The target is the MD-2-related lipid-recognition domain-containing protein from Actiniaria.

Target sequence: MKFLCGAAILLFLLCEARAKKVKFQDCGSKKGELISVDLTPCSSDPCVIKRGANASGVITFIPHEVVTSSKVLAYAIFGLIPVPLPLPNSDGCKGYGLTCPLKSGKQVELVFEHYIDQTFPTGHLTLKAELKDQDSDVVICGKIPMTLE

Starting minibinder sequence: SSAEEFFAFMKRIIKQMDEDEAEDFLRSLKRLLRRLEDEEDDDDDSDDDSDDDLEELIELIRELISYLEEYLEYKKKKKKKA

Nothing here is measured in the laboratory: all structures and effects on binding are computed predictions.

## Mutant 1: positions 6, 10 and 25

The starting design is the first parent, and p.Phe6Lys/p.Met10Tyr/p.Phe25Ile changes three of its hydrophobic residues. Phe6 rests on target Phe78 and Ile81, Met10 on target Val83, and Phe25 on target Val83 and Pro84. Modeling suggests that, with these mutations, the binder loses much of its affinity. No reliable bound structure emerges. A charged lysine among nonpolar groups is a plausible cause, but the three effects cannot be separated.

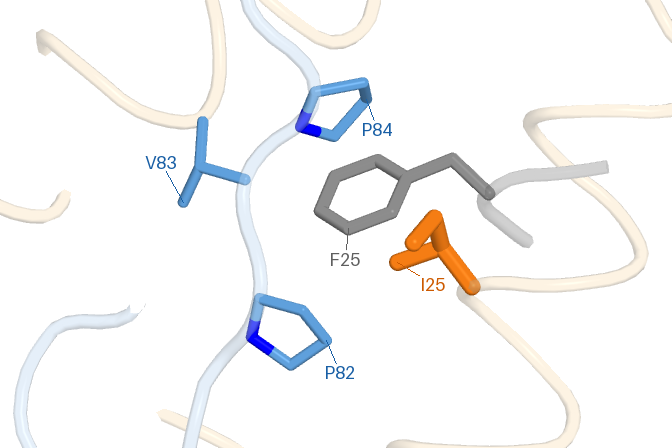
The p.Phe25Ile site, with the old side chain gray, the new one orange, and target Pro82, Val83 and Pro84 blue. Throughout, dashed lines are the polar contacts of just the one model drawn; the text follows the consensus of the predictions, so the two can differ.

## Mutant 2: position 57

Leu57, in the binder's third helix, lies against target Leu80 and Ile81. With p.Leu57Asp, predicted binding comes out about equal to the parent's, and the mutation is not kept. The aspartate only grazes target Leu80, but binder Leu36 now meets that residue, while binder Leu60 and Leu64 settle on target Ile81. These leucines probably make up for the one removed.

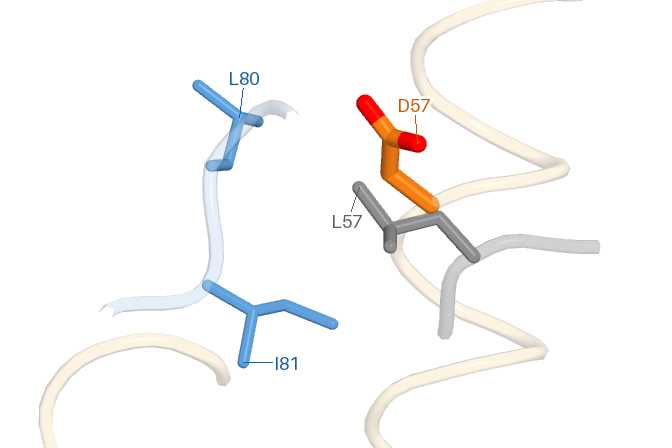
The p.Leu57Asp site beside target Leu80 and Ile81.

## Mutant 3: position 60

Binder Leu60, also in the third helix, only brushes target Ile81. Here is what p.Leu60Val is predicted to do: it leaves affinity roughly unchanged, so the parent stays. Valine makes the same faint contact, although binder Phe6 slips off target Ile81. Shortening such a marginal side chain seems to cost little.

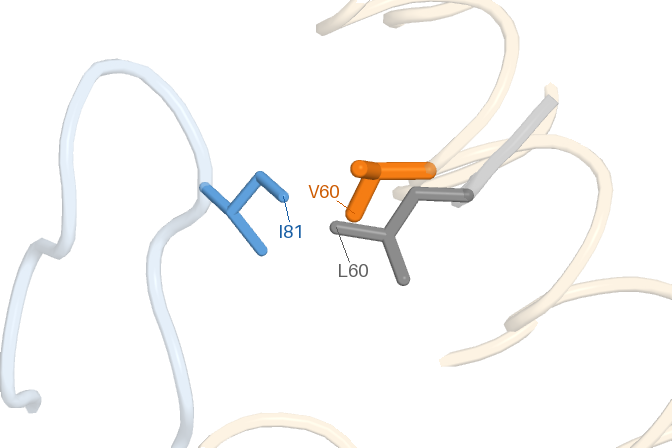
The p.Leu60Val site beside target Ile81.

## Mutant 4: positions 12, 25 and 36

Binder Arg12 lightly touches target Thr119, and binder Leu36 does the same to target Leu80, whereas Phe25 sits squarely on target Val83 and Pro84. For this binder, p.Arg12Asn/p.Phe25Ile/p.Leu36Trp is predicted to hinder binding severely. The complex is too uncertain for its contacts to be read. Sharing p.Phe25Ile with mutant 1 casts suspicion on the loss of that ring, though neither mutant isolates it.

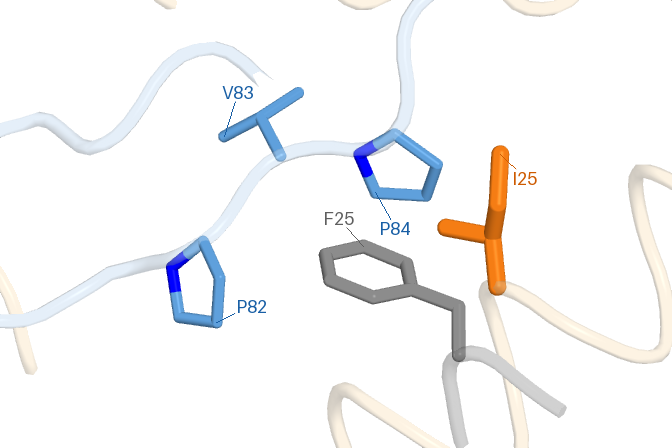
The p.Phe25Ile site beside target Pro82, Val83 and Pro84.

## Mutant 5: positions 25, 61 and 64

While binder Phe25 covers target Val83 and Pro84, binder Ile61 presses on target Ile81, which binder Leu64 just reaches. With p.Phe25Trp/p.Ile61His/p.Leu64Ile, the binder is expected to rank below the parent. Trp25 keeps the old contacts and adds a hydrogen bond to the backbone of target Pro82. His61 and Ile64 both meet target Ile81, and binder Leu32 shifts from target Leu80 and Ile81 to Pro82. Placing a polar histidine against a hydrocarbon side chain may outweigh the new bond, but any of the three mutations could be responsible.

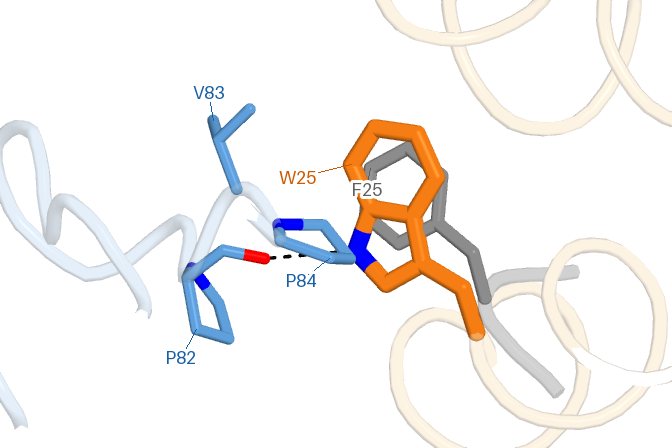
The p.Phe25Trp site beside target Pro82, Val83 and Pro84.

## Mutant 6: position 13

Ile13, in the binder's first helix, leans on target Pro86. Engineered into the parent, p.Ile13Ala loosens modeled binding. Alanine scarcely reaches target Val83 and Pro86, and a new contact between binder Phe25 and target Ile81 does not compensate. A methyl group is probably too small to cover this nonpolar patch.

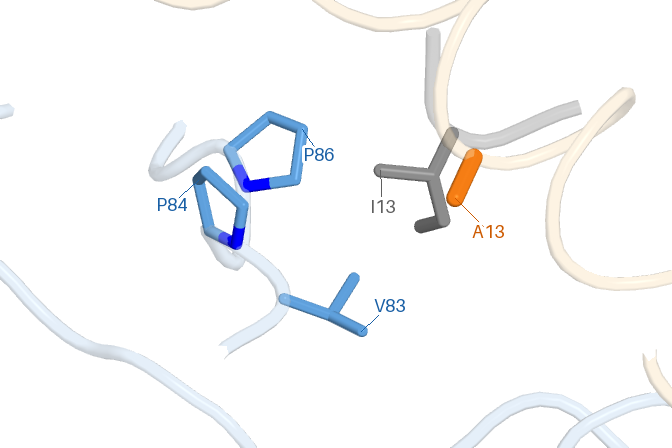
The p.Ile13Ala site beside target Val83, Pro84 and Pro86.

## Mutant 7: position 29

Leu29, in the binder's second helix, makes only glancing contact with target Ile81. Modeling suggests that, upon p.Leu29Trp, the binder suffers a large loss of affinity. It can no longer be placed on the target with confidence. The bulky indole may crowd the interface or disturb the binder's own helices, so a light contact need not mean spare room.

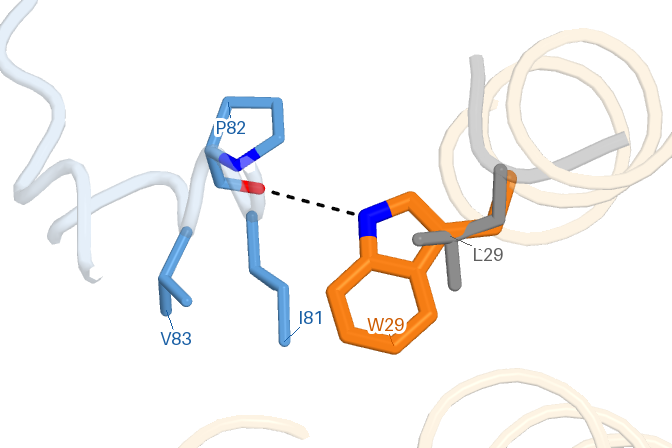
The p.Leu29Trp site beside target Ile81, Pro82 and Val83.

## Mutant 8: position 32

One helical turn along, binder Leu32 nestles against target Leu80 and Ile81. With p.Leu32Phe, computed binding comes out weaker than the parent's. Phenylalanine retains both partners, but binder Phe6 and Leu57 lose target Ile81, and binder Ile13 loses target Pro86. The larger ring seems to hold its place at the expense of the fit elsewhere.

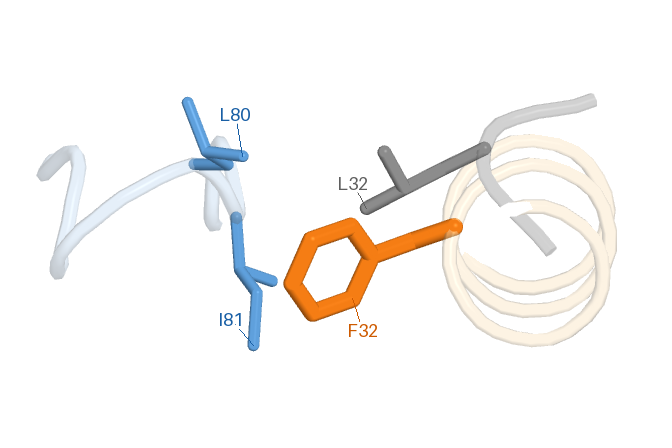
The p.Leu32Phe site beside target Leu80 and Ile81.

## Mutant 9: position 64

Binder Leu64, in the third helix, lies just within reach of target Ile81. Here is what p.Leu64Tyr does: it lowers predicted affinity. Tyrosine makes fuller contact with target Ile81 and binder Ile13 gains target Val83, but binder Phe6 loses target Ile81. Mutant 3 tolerates that same loss, so the contacts alone do not explain the result.

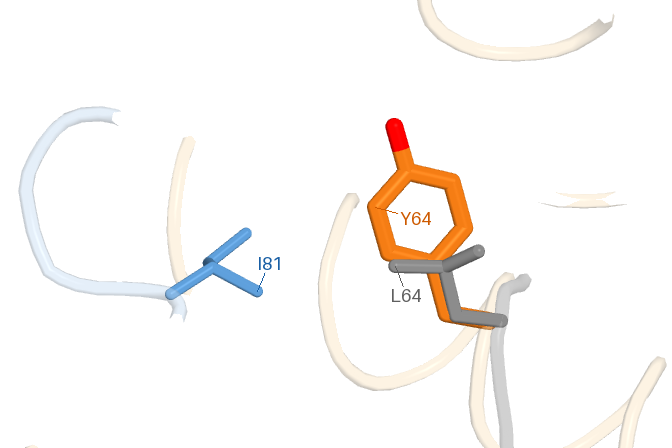
The p.Leu64Tyr site beside target Ile81.

## Mutant 10: position 17

Met17, in the loop after the binder's first helix, touches target Pro84. For this binder, p.Met17Tyr is predicted to help binding, and the mutant becomes the new parent. Tyrosine lies against target Pro84 and Pro86 and hydrogen-bonds to the backbone of Pro84. Binder Ile13 also gains target Val83, and binder Phe25 gains target Ile81. Tyrosine probably suits this spot because aromatic rings pack well against prolines, while its hydroxyl can engage an exposed backbone carbonyl.

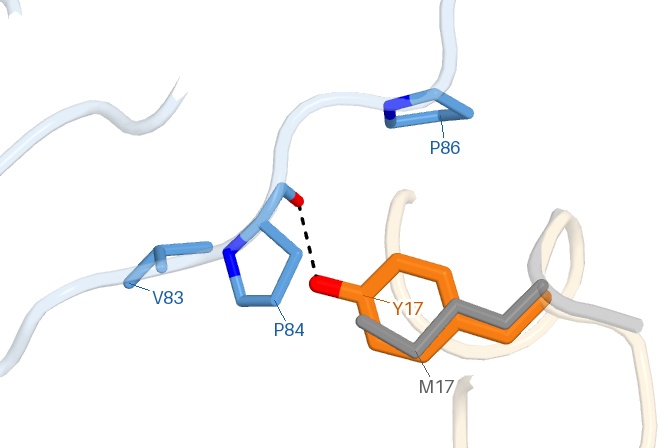
The p.Met17Tyr site beside target Val83, Pro84 and Pro86.

## Mutant 11: positions 12, 17 and 38

In the new parent, Arg12 hydrogen-bonds to target Thr119, Tyr17 spans target Pro84 and Pro86, and Asp38 has no lasting partner on the target. With p.Arg12Lys/p.Tyr17Met/p.Asp38Ala, the binder is expected to rank below the parent. Lys12 keeps the hydrogen bond and adds a salt bridge to target Asp117, but Met17 gives up the backbone bond and target Pro86. Because this reverses mutant 10, losing the tyrosine is the likeliest cause.

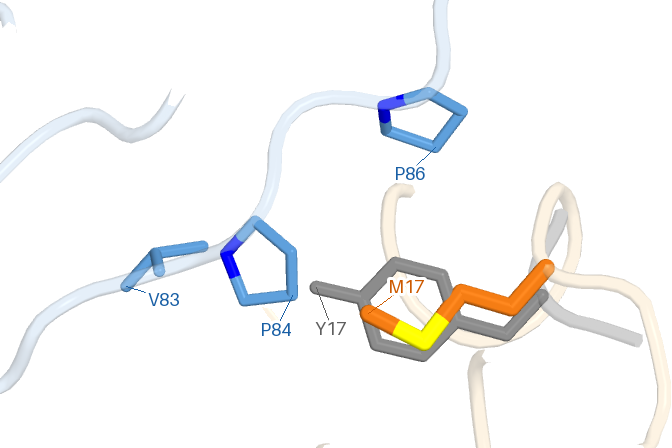
The p.Tyr17Met site beside target Val83, Pro84 and Pro86.

## Mutant 12: positions 6, 12 and 13

Along the binder's first helix, Phe6 contacts target Phe78, Arg12 bonds to target Thr119, and Ile13 fits against target Val83, Leu85 and Pro86. Engineered into the parent, p.Phe6Tyr/p.Arg12Asn/p.Ile13Trp greatly loosens predicted binding. Asn12 lets go of the target, yet Tyr6 adds target Pro121, and Trp13 trades target Val83 for Phe120 and bonds to the backbone of target Pro84. These contacts do not readily explain so large a drop. Burying a hydroxyl or accommodating an indole may carry a cost of its own.

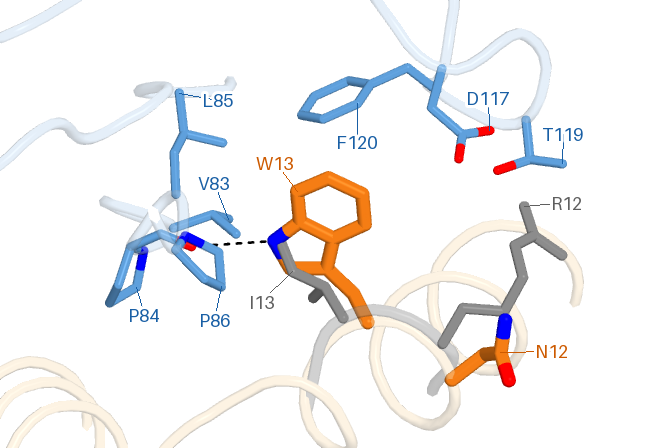
The p.Ile13Trp and p.Arg12Asn sites beside target Val83 to Pro86, Asp117, Thr119 and Phe120.

## Mutant 13: positions 5, 12 and 36

Binder Glu5 has no stable target contact, Arg12 bonds to target Thr119, and Leu36 skims target Leu80. Modeling suggests that, upon p.Glu5Gln/p.Arg12His/p.Leu36Ala, the binder retains about the same affinity, so the parent stays. Gln5 reaches target Pro121, His12 touches target Thr119 without the hydrogen bond, and Ala36 falls out of contact. Binder Tyr17, Phe25 and Leu32 also shed contacts. The Arg12 bond appears dispensable, unless the gain at position 5 masks its loss.

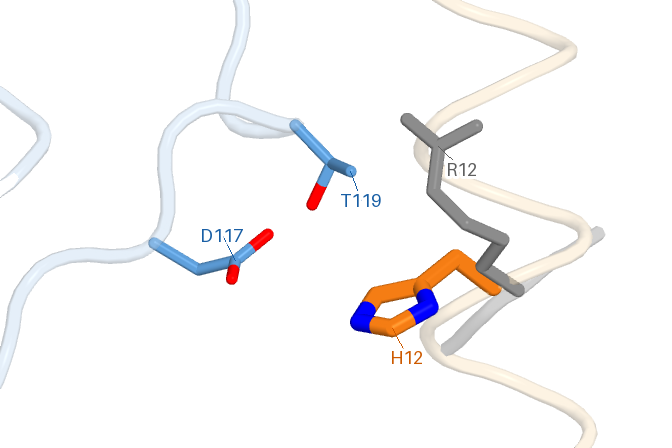
The p.Arg12His site beside target Asp117 and Thr119.

## Mutant 14: position 57

Binder Leu57 still rests on target Leu80 and Ile81. With p.Leu57Arg, modeled binding comes out about level with the parent's, and the mutation is left behind. Arginine holds only target Leu80, while binder Tyr17 loses target Pro86 and binder Phe25 loses target Ile81. Since either charge is tolerated, position 57 probably lies at the rim, where a charged tip can face water.

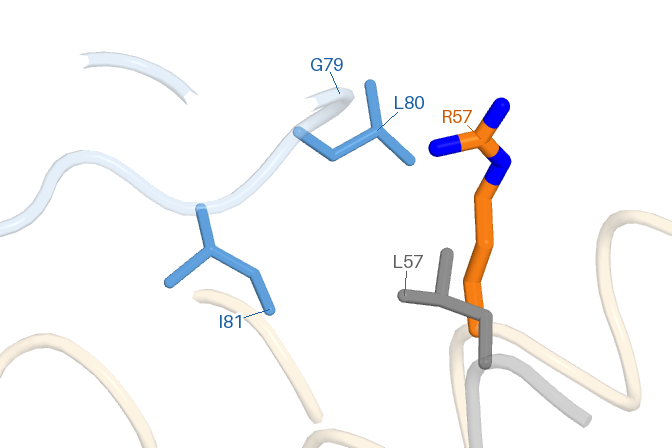
The p.Leu57Arg site beside target Gly79, Leu80 and Ile81.

## Mutant 15: positions 17, 29 and 32

Binder Tyr17 engages target Pro84 and Pro86, Leu29 grazes target Ile81, and Leu32 meets target Leu80 and Ile81. Here is what p.Tyr17Ile/p.Leu29Ala/p.Leu32Phe does: it sharply lowers computed affinity. All three keep their partners, but Ile17 lacks the backbone hydrogen bond, and binder Leu57 loses target Ile81. Earlier single mutations favor Tyr17 and disfavor Phe32, so two penalties may be adding up, and Ala29 could also leave a cavity.

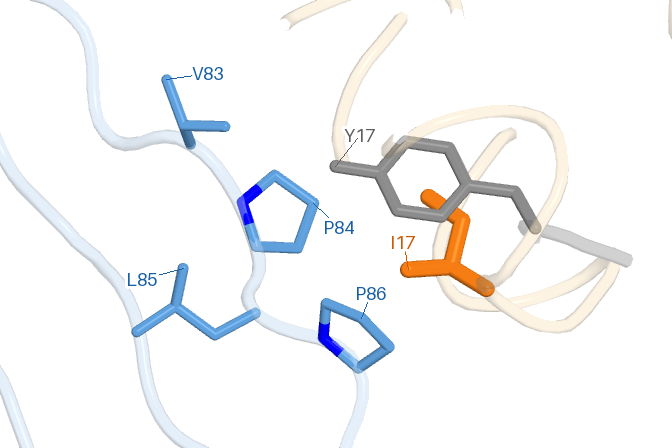
The p.Tyr17Ile site beside target Val83, Pro84, Leu85 and Pro86.

## Mutant 16: position 64

Binder Leu64 remains in slight contact with target Ile81. For this binder, p.Leu64His is predicted to hinder binding greatly. Histidine finds no steady partner on the target, and neighboring binder Ile61 loses target Ile81. Together with the tyrosine result, this suggests that a ring bearing polar atoms fits poorly here, perhaps because the leucine supports the hydrophobic packing around it.

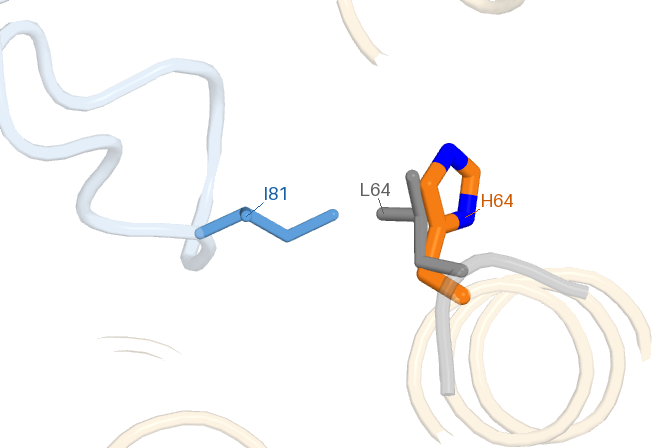
The p.Leu64His site beside target Ile81.

## Mutant 17: positions 15, 18 and 57

Binder Lys15, late in the first helix, and Asp18, in the following loop, make no persistent target contact, while Leu57 lies on target Leu80 and Ile81. With p.Lys15Pro/p.Asp18Ser/p.Leu57Asp, the binder is expected to rank above the parent, and all three mutations are kept. Pro15 and Ser18 stay clear of the target, and Asp57 retains only target Leu80. Binder Glu5 gains target Pro121 and binder Phe6 gains target Val83, while binder Ile13, Tyr17 and Phe25 lose target Val83, Pro86 and Ile81, respectively. Because p.Leu57Asp alone is neutral in the starting design, the other two mutations may help by repositioning the first helix, but neither is tested separately.

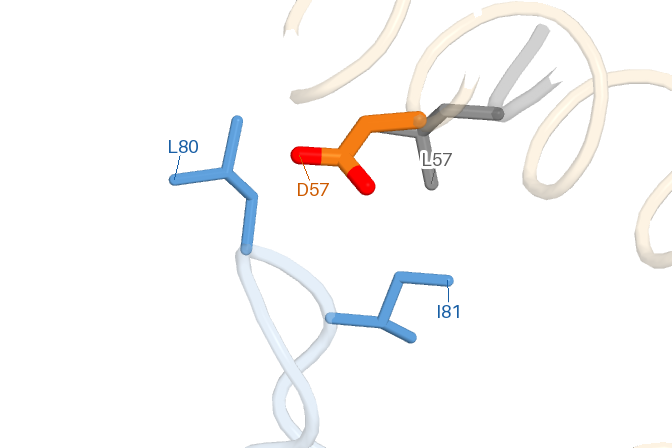
The p.Leu57Asp site beside target Leu80 and Ile81.

## The resulting design

Mutant 17 is the best design overall. It carries p.Lys15Pro/p.Met17Tyr/p.Asp18Ser/p.Leu57Asp relative to the start and is predicted to bind far better, with a confidently modeled interface.

Final sequence: SSAEEFFAFMKRIIPQYSEDEAEDFLRSLKRLLRRLEDEEDDDDDSDDDSDDDLEEDIELIRELISYLEEYLEYKKKKKKKA

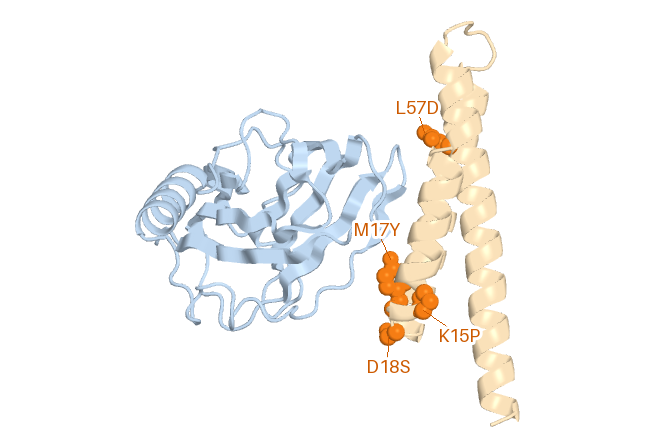
The final complex, with the target pale blue, the binder pale orange, and side chains that differ from the start as orange spheres.

## What this target wants from a binder

The predictions favor a closely fitted hydrophobic surface over target Phe78 to Pro86. Binder Phe6, Met10 and Phe25 surround target Val83, and binder Phe9 bridges target Phe78, Phe120 and Pro121. Binder Ile13 and Gln16 meet target Pro86, while the binder's aliphatic Leu36, Leu60 and Ile61 cover target Leu80 and Ile81.

The clearest single gain is tyrosine at binder position 17, which combines ring packing with a hydrogen bond to the backbone of target Pro84. Binder Glu5 bonds to the backbone of target Thr122 and Arg12 to target Thr119, but both positions accept some other polar residues. Position 57 takes either charge, and position 60 accepts valine.

The predictions argue against shrinking binder Ile13 or putting rings at positions 29, 32 and 64. Less certainly, since they appear only in combinations, Lys6, Trp13, Ile25 and His61 are also best kept out of the binder. Extra contacts alone do not ensure stronger predicted binding, which seems to depend on side chains that fit without upsetting their neighbors.